The target is a carboxypeptidase regulatory-like domain-containing protein from Pseudomonas: MKSPKHLFLTLPLIATLAGCMNISGVVRDKPTGNPISSASVTINNVSATTNAMGAYNLTGPFIPSHVIFVNAPGYNIYTKSVGKEQIHDIELVPRQ

The starting binder is a nanobody (VHH): QVQLQESGGGLVQAGGSLRLSCTTSGFTDGVKIASWFRQAPGEEREFVGAIRWADGYTDYADSVKGRFTISRDNAKNTFYLQMNSLKTEDTAVYYCARLYRIGPGRDQIVWGQGTQVTVSS

The predicted pose of the binder on its target:
């Protein structure tokens, strides 16, 4: 079993000493609970694609009023405010 | 560079209608989603609705379904929010947003500056 390095945090703008927020979680298909490995998770100009286990991790100067966008082929668009939670587990609804 | 500007906000009586516009200057390829959000004072920004460019799929918040409609005019680099049967709880600053690809595996959200909608009883 190989651990993916996708959880390694890279902070390209180290100058953001305060206000950096780590947002992570798993994206799943709502009807089945199965992970979705094709989802794009975006906050502002920071994005990640979920791995084989549906996991993602984002770090940046996020605030609670920023919005998480999740888009995956075949699914409804998902959005939610960042709020104060650092873990966002996301369920996507299949498009009809 | 890409910029979004909302227009069409204002004061309207409850039960009335209003159409918001979102115009892109410097519109480029790669748009994936165009969306509307709103924010009332002291509240978090709330999703209103969106259209996915690839397939034309639209989705709306439950609170606005059946009253609000998103449409677009590609020739004018503009998309719209038609708001009917307005209620006082629809009072908010309305923002447009676009999610688009800026490179392989890289997406970006661009936000407008907002337009005030006030619904009086």
């Amino acid at each position: 079993m190989k651990s993916p390095k996708h959880l390694f945090l890279t902070l390209p703008l180290i100058a953001t000493l305060a206000g950096c927020m780590n947002i992570s979680g798993v994206v799943r298909d709502k009807p089945t609970g199965n992970p979705i490995s094709s989802a794009s998770v975006t906050i502002n100009n920071v994005s990640a694609t979920t791995n084989a286990m549906g996991a993602y991790n984002l770090t940046g100067p996020f605030i609670p009023s920023h919005v998480i966008f999740v888009n995956a082929p075949g699914y409804n668009i998902y959005t939610k405010s960042v709020g104060k939670e650092q873990i966002h587990d996301i369920e996507l609804v299949p498009r009809q | 560079q890409v910029q979004l500007q909302e227009s069409g906000g204002g004061l309207v009586q409850a039960g009335g209608s209003l159409r918001l516009s979102c115009t892109t200057s410097g519109f480029t390829d790669g748009v994936k989603i165009a969306s509307w959000f709103r924010q009332a004072p002291g509240e978090e920004r709330e999703f209103v609705g969106a259209i996915r460019w690839a397939d034309g799929y639209t989705d709306y918040a439950d609170s606005v379904k059946g009253r609000f409609t998103i449409s677009r005019d590609n020739a004018k680099n503009t998309f719209y929010l038609q708001m009917n049967s307005l209620k006082t709880e629809d009072t908010a600053v309305y923002y447009c947003a676009r999610l688009y690809r800026i490179g392989p595996g890289r997406d970006q959200i661009v936000w407008g500056q907002g337009t005030q909608v006030t619904v009086s009883s």

The site spans target strands, including Ser40, Thr42, Ser47, Val67, Phe69, Asn71 and Thr79, and loops carrying Asn44, Asn45, Asn76, Ile77 and Arg95. The binder's CDR3 runs along the target from Ser40 to Ser47, its CDR1 and framework cover the hydrophobic patch around target Val67 and Phe69, and its CDR2 faces target Asn76 and Arg95. Numbering is sequential along each chain and follows no antibody scheme.

All structures and binding changes here are a computational model's predictions, and none is an experimental observation. Each variant is built on the best design so far, the incumbent, and is compared with it.

## Variant 1: position 99

Judged against the starting design, mutating leucine 99 to phenylalanine confers diminished predicted binding. In CDR3, Leu99 rests against target Thr42. The variant cannot be placed reliably on the target, so its contacts are unknown, though a rigid ring may be too bulky for this space. Leu99 stays.

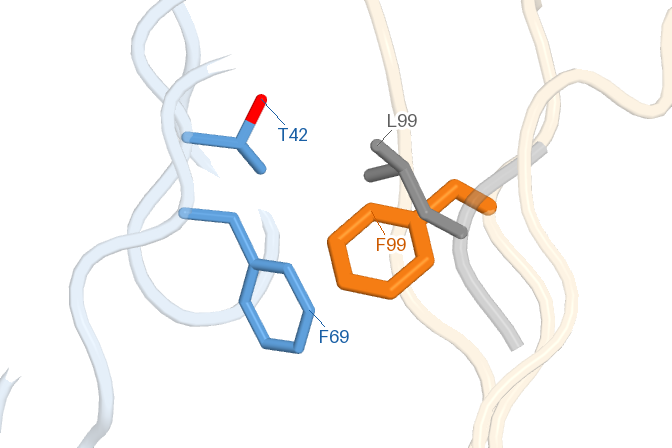
Leucine 99 to phenylalanine, with the old side chain in gray, the new one in orange, and target Thr42 and Phe69 in blue. These views use one predicted model apiece and draw its polar contacts as dashes; the discussion ignores those that don't recur across predictions.

## Variant 2: position 33

The isoleucine 33 to tyrosine variant is expected to bind about as strongly as the incumbent. Ile33 in CDR1 lies against target Phe69, Asn71 and Ile77, and tyrosine keeps the latter two. Binder Lys32 gains a hydrogen bond to target Asn71, while binder Ser35 loses target Phe69 and binder Arg52 loses target Tyr75 and Ile77. Gains and losses may cancel, and the mutation is not kept.

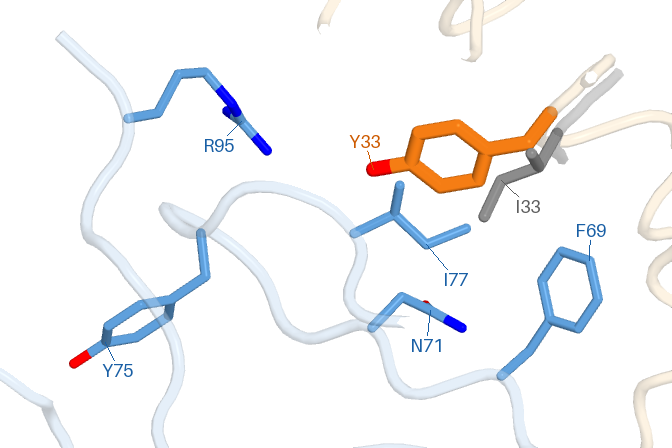
Isoleucine 33 to tyrosine, with target Phe69, Asn71, Tyr75, Ile77 and Arg95.

## Variant 3: position 105

For the glycine 105 to aspartate variant, the computed strength of binding stays about level. Gly105 in CDR3 hydrogen-bonds to target Ser47 through its backbone, which another residue could in principle also do. The variant's placement is uncertain, however, so there is no telling whether that bond survives. The incumbent keeps glycine.

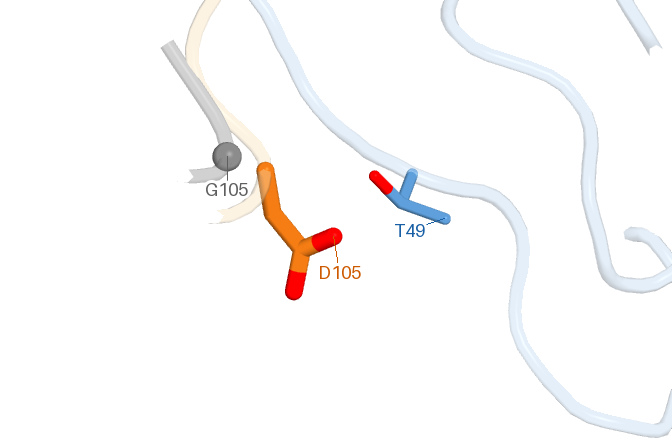
Glycine 105 to aspartate, shown with target Thr49.

## Variant 4: position 35

Mutating serine 35 to glutamate weakens predicted affinity for the target. The small Ser35 of CDR1 sits against target Phe69. No dependable structure emerges for the variant, but a longer, charged side chain is plausibly hard to bury beside that aromatic ring. Serine remains.

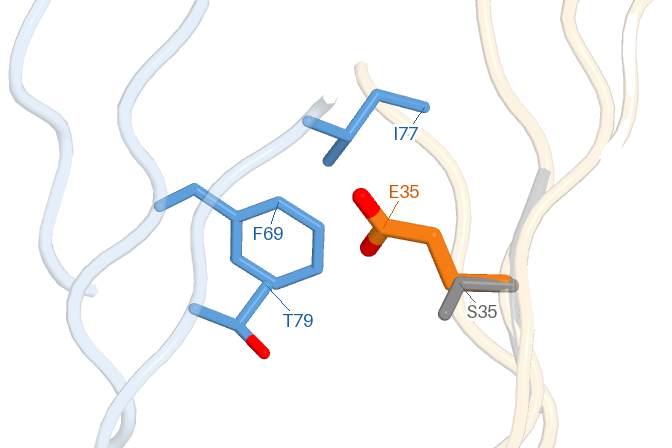
Serine 35 to glutamate, laid onto the earlier design's pose, with target Phe69, Ile77 and Thr79.

## Variant 5: position 52

For arginine 52 to alanine, the prediction is far better binding. Arg52 in CDR2 hydrogen-bonds to target Asn71 and the backbone of target Tyr75 and leans on target Ile77, but it also holds a positive charge close to target Arg95. Alanine gives up those contacts and only grazes that arginine. Elsewhere, binder Lys32 gains a hydrogen bond to target Asn71, and binder Asp59 and Trp111 settle against target Asn76 and Phe69 respectively, as binder Tyr57 and Ser35 lose their packing there.

Relief of charge repulsion is a likely reason for the gain, perhaps helped by the repacking. Even a well-connected residue can apparently cost more than it contributes. This variant becomes the incumbent.

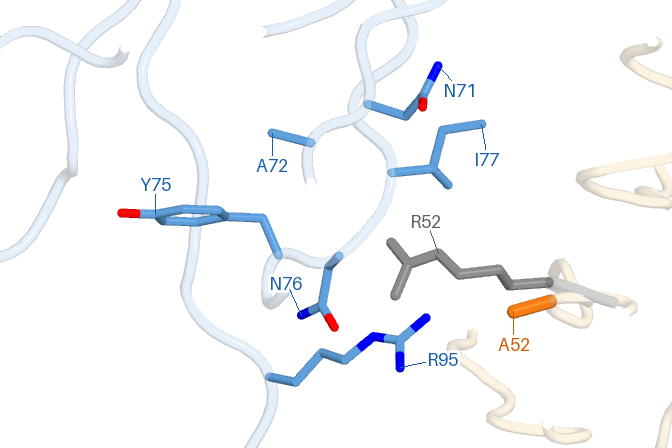
Arginine 52 to alanine, with target Asn71, Tyr75, Asn76, Ile77 and Arg95.

## Variant 6: position 108

Against the new incumbent, glutamine 108 to alanine confers improved predicted binding. Both residues touch target Asn45 from CDR3, and the only other change is that binder Lys32 loses its hydrogen bond to target Asn71. The contacts do not explain the gain, although alanine may offer similar packing without a flexible side chain to immobilize. Ala108 is carried forward with Ala52.

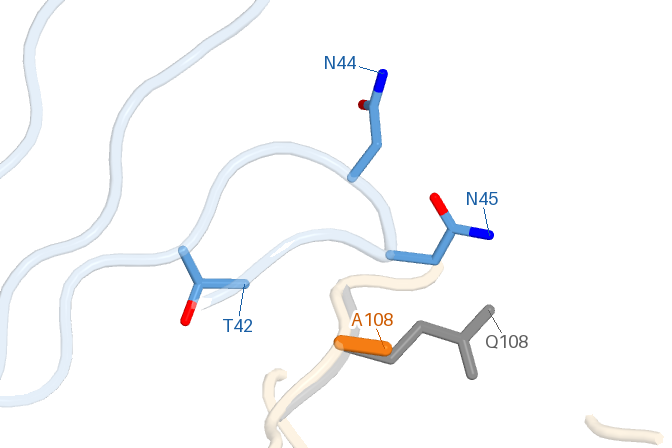
Glutamine 108 to alanine, beside target Thr42, Asn44 and Asn45.

## Variant 7: position 55

The aspartate 55 to glutamate variant is expected to bind far less strongly. Asp55 in CDR2 forms a salt bridge with target Arg95, whereas glutamate finds no lasting partner. Binder Tyr57 also loses its hydrogen bond to target Asn76, and binder Ile109 its contact with target Ile43. Since the charge is unchanged, the extra methylene probably puts the carboxylate out of position. Asp55 stays.

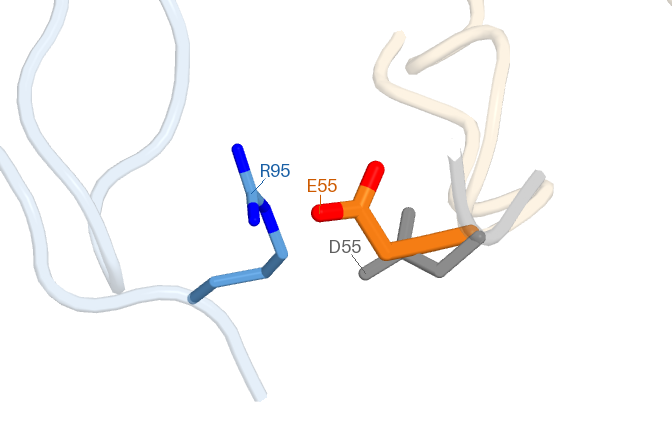
Aspartate 55 to glutamate, shown with target Arg95.

## Variant 8: position 35

For the serine 35 to arginine variant, the modelled strength of binding shrinks sharply. In the incumbent, Ser35 only brushes target Phe69, and the variant has no trustworthy bound arrangement. With long side chains of either charge now faring poorly, the likely trouble is bulk or burial of a charge, whatever its sign. The mutation is dropped.

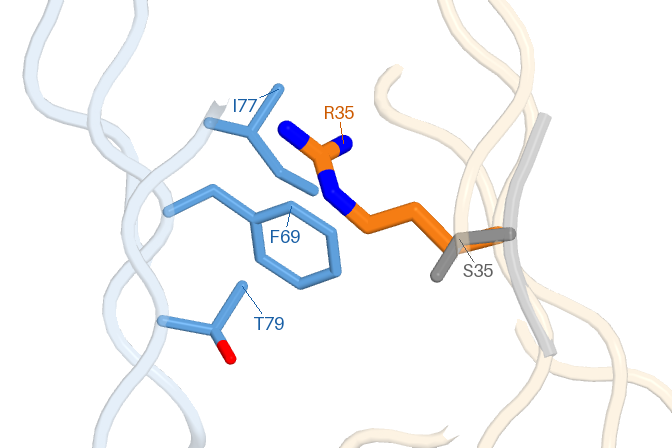
Serine 35 to arginine, superposed on the earlier design's pose, with target Phe69, Ile77 and Thr79.

## Variant 9: position 57

Mutating tyrosine 57 to serine greatly weakens predicted affinity. Tyr57 in CDR2 hydrogen-bonds to target Asn76 and lies against target Arg95. Serine loses the bond and scarcely reaches the arginine, while binder Phe47 shifts from target Ile77 to Thr79. A hydroxyl alone seems insufficient without the ring that gives it reach and supplies a packing surface. Tyr57 is retained.

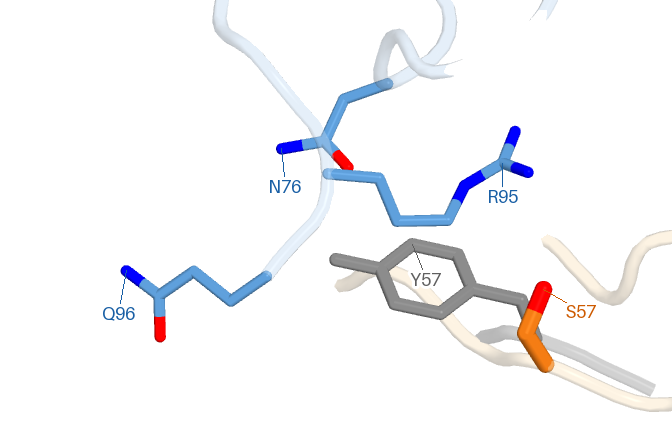
Tyrosine 57 to serine, with target Asn76, Arg95 and Gln96.

## Variant 10: position 57

For tyrosine 57 to asparagine, the computed call is far worse binding. The variant's position on the target is unresolved. Asparagine can form hydrogen bonds, but like serine it is short and lacks an aromatic face, so it presumably cannot span target Asn76 and Arg95 as tyrosine does. The incumbent stands.

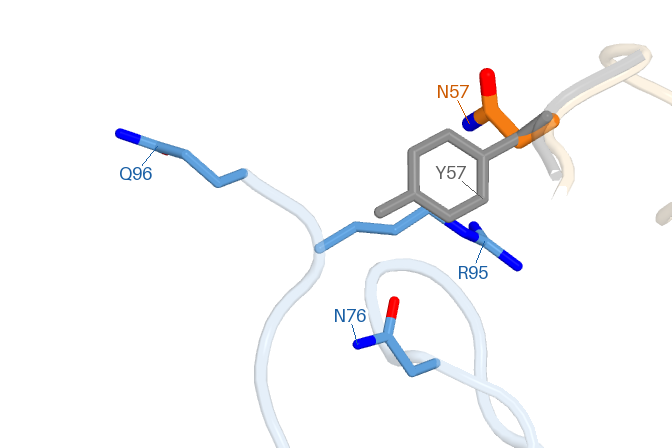
Tyrosine 57 to asparagine, beside target Asn76, Arg95 and Gln96.

## Variant 11: position 109

Judged against the incumbent, isoleucine 109 to leucine confers improved predicted binding. This CDR3 residue keeps its backbone-to-backbone hydrogen bond with target Asn44 and its packing against target Phe69, but lets go of target Thr42 and Ile43. Binder Ile33, Arg45 and Phe47 gain contacts with target Phe69, Val67 and Thr79 respectively, while binder Ile33, Asp107 and Trp111 lose those with target Ile77, Thr42 and Phe69.

Moving the side chain's branch one carbon outward may let the binder sit more comfortably on the hydrophobic patch. Leu109 joins Ala52 and Ala108 in the incumbent.

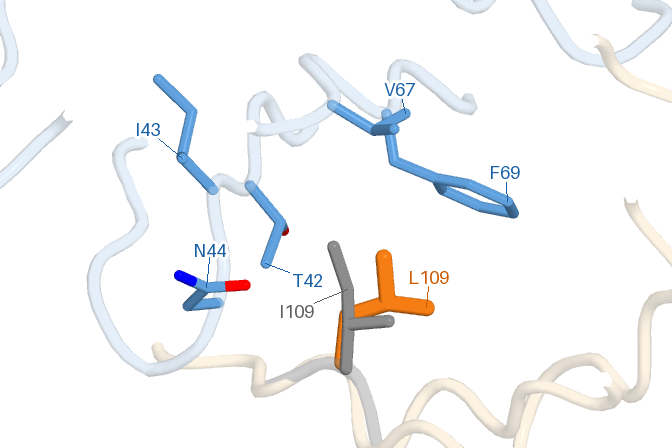
Isoleucine 109 to leucine, with target Thr42, Ile43, Asn44, Val67 and Phe69.

## Variant 12: position 53

The tryptophan 53 to isoleucine variant is expected to bind about as strongly as the incumbent. Although position 53 is in CDR2, neither side chain makes a persistent contact with the target, which probably explains why so large a change matters so little. The mutation is not adopted.

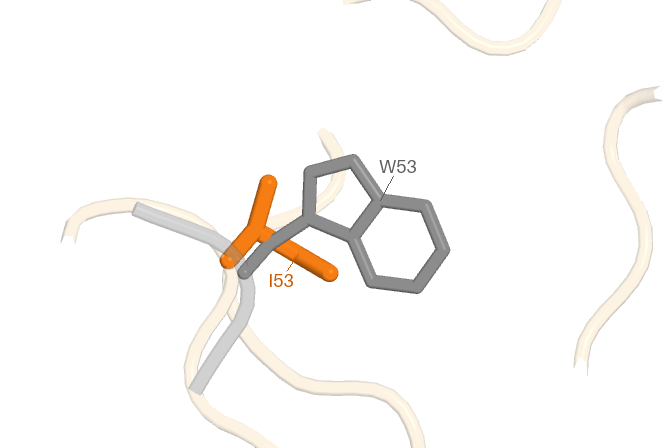
Tryptophan 53 to isoleucine, with no target residue near enough to be drawn.

## Variant 13: position 107

For the aspartate 107 to glycine variant, the predicted strength of binding falls steeply. Asp107 in CDR3 hydrogen-bonds to target Ser40 through its side chain and to target Ser47 through its backbone. The variant yields no reliable complex, but glycine necessarily removes the side-chain bond and may also loosen the loop. Aspartate stays.

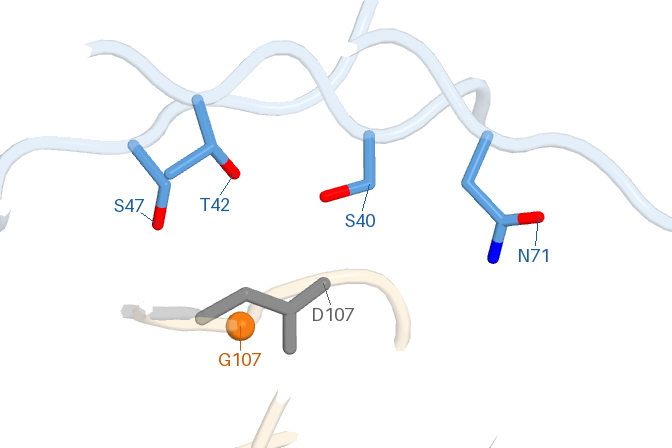
Aspartate 107 to glycine, with target Ser40, Thr42, Ser47 and Asn71.

## Variant 14: position 107

Mutating aspartate 107 to tyrosine greatly weakens computed affinity. Tyrosine preserves the backbone bond to target Ser47 and lies against target Ser40 and Thr42, but the hydrogen bond to Ser40 is gone. Together with the glycine result, this suggests that these target hydroxyls suit a compact hydrogen-bond acceptor, for which added packing is no substitute. The incumbent is unchanged.

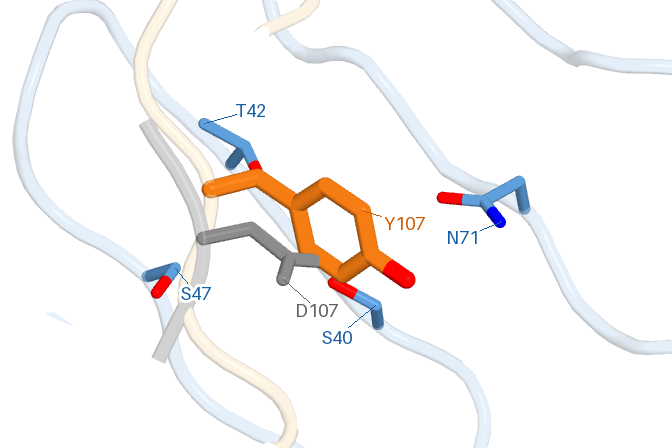
Aspartate 107 to tyrosine, beside target Ser40, Thr42, Ser47 and Asn71.

## Variant 15: position 50

For alanine 50 to leucine, the prediction is far worse binding. Ala50 in CDR2 makes only glancing contact with target Ile77, and the variant cannot be positioned with any certainty. Leucine may crowd the target or neighboring binder side chains, since a light contact need not mean that there is a cavity to fill. Ala50 remains.

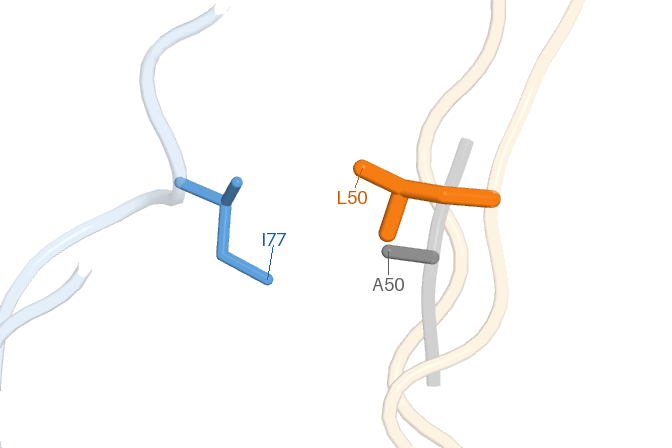
Alanine 50 to leucine, shown with target Ile77.

## Variant 16: position 55

Relative to the incumbent, aspartate 55 to serine confers greatly diminished predicted binding. How the variant sits is unclear, but neutral serine cannot make the salt bridge to target Arg95. Taken with the glutamate result, this implies that the position needs both the negative charge and the particular length of aspartate, which is kept.

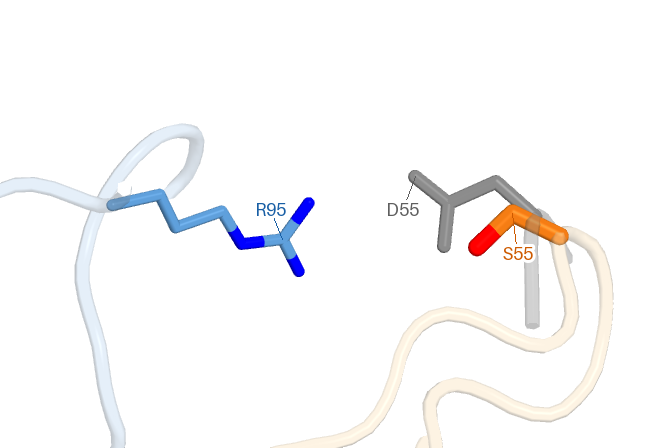
Aspartate 55 to serine, overlaid on the earlier design's pose, with target Arg95.

## Variant 17: position 108

The alanine 108 to threonine variant is expected to bind far less strongly. Threonine trades packing against target Asn45 for a hydrogen bond to the backbone of target Asn44. Binder Arg45 loses target Val67, and binder Ile33 regains target Ile77. The new bond may not repay the cost of fitting a branched, polar group here. Alanine, favored over both glutamine and threonine, stays.

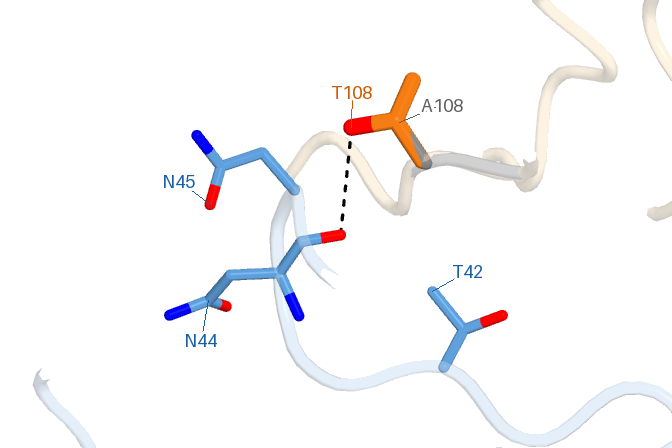
Alanine 108 to threonine, with target Thr42, Asn44 and Asn45.

## Variant 18: position 35

For the serine 35 to valine variant, the modelled strength of binding shrinks. Valine presses against target Phe69, which serine only skims, and binder Ile33 picks up target Ile77, so the contacts do not account for the loss. As valine is uncharged, limited room is the simplest inference that also covers glutamate and arginine. Ser35 is retained.

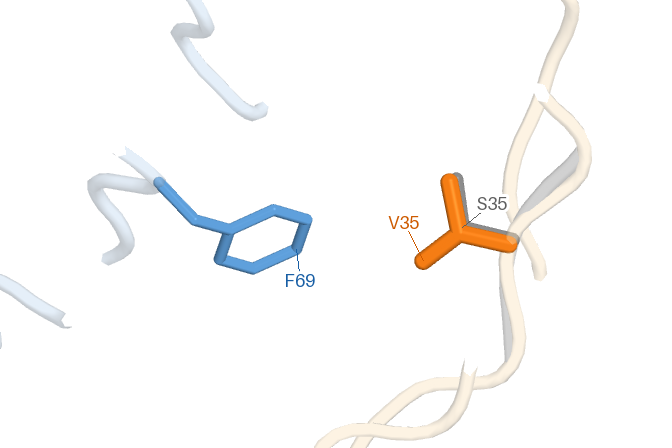
Serine 35 to valine, shown with target Phe69.

## Variant 19: position 109

Mutating leucine 109 to phenylalanine greatly weakens predicted affinity. The residue still bonds to the backbone of target Asn44 and touches target Phe69, but the binder's framework suffers. Its Phe37 and Phe47 lose target Phe69 and Ile77 respectively, and its Trp111 loses a hydrogen bond to target Asn44. Although binder Ile33 gains target Ile77, the larger ring seems to wedge the framework away. Leu109 stays.

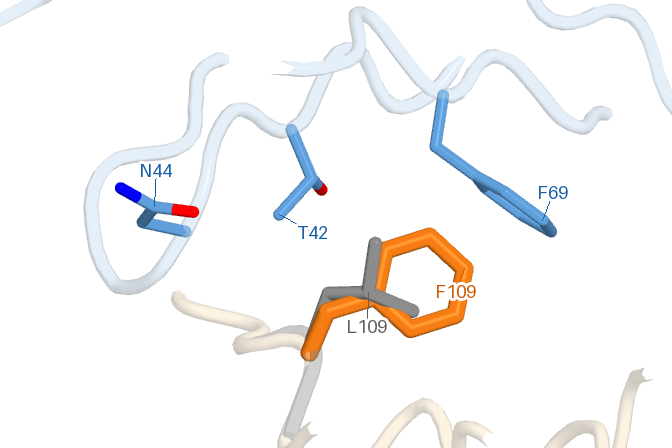
Leucine 109 to phenylalanine, with target Thr42, Asn44 and Phe69.

## The resulting design

The best design carries arginine 52 to alanine, glutamine 108 to alanine and isoleucine 109 to leucine. It is predicted to bind far better than the starting nanobody, and its interface is modelled with confidence.

Its sequence is: QVQLQESGGGLVQAGGSLRLSCTTSGFTDGVKIASWFRQAPGEEREFVGAIAWADGYTDYADSVKGRFTISRDNAKNTFYLQMNSLKTEDTAVYYCARLYRIGPGRDALVWGQGTQVTVSS

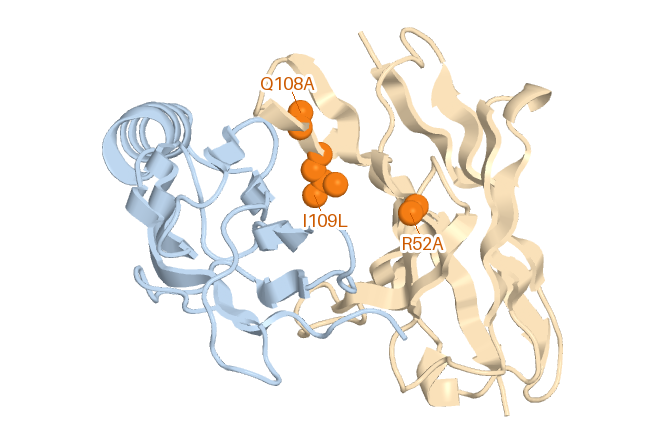
The whole final complex, with the target in pale blue, the binder in pale orange, and the side chains that differ from the start as orange spheres.

## What this target wants

The predictions favor a binder that covers the target's hydrophobic patch without overfilling it. Binder Ile33, Phe37, Arg45, Phe47, Leu99, Leu109 and Trp111 together cover target Val67, Phe69, Ile77 and Thr79, although the framework residues among them are untested by mutation. Leucine is preferred to phenylalanine at binder positions 99 and 109, and also to isoleucine at 109.

Around that patch, the predictions favor precisely fitted polar contacts. The binder needs a short acid at 55 to pair with target Arg95, tyrosine at 57 to span target Asn76 and Arg95, and aspartate at 107 to hydrogen-bond with target Ser40. The backbone at binder positions 107 and 109 ties CDR3 to target Ser47 and Asn44.

Small residues are favored at the other sensitive binder positions: serine at 35, and alanine at 50, 52 and 108. The things to avoid are a positive charge at 52 beside target Arg95, extra bulk at 35, 50 or 108, and any assumption that an added contact means stronger predicted binding.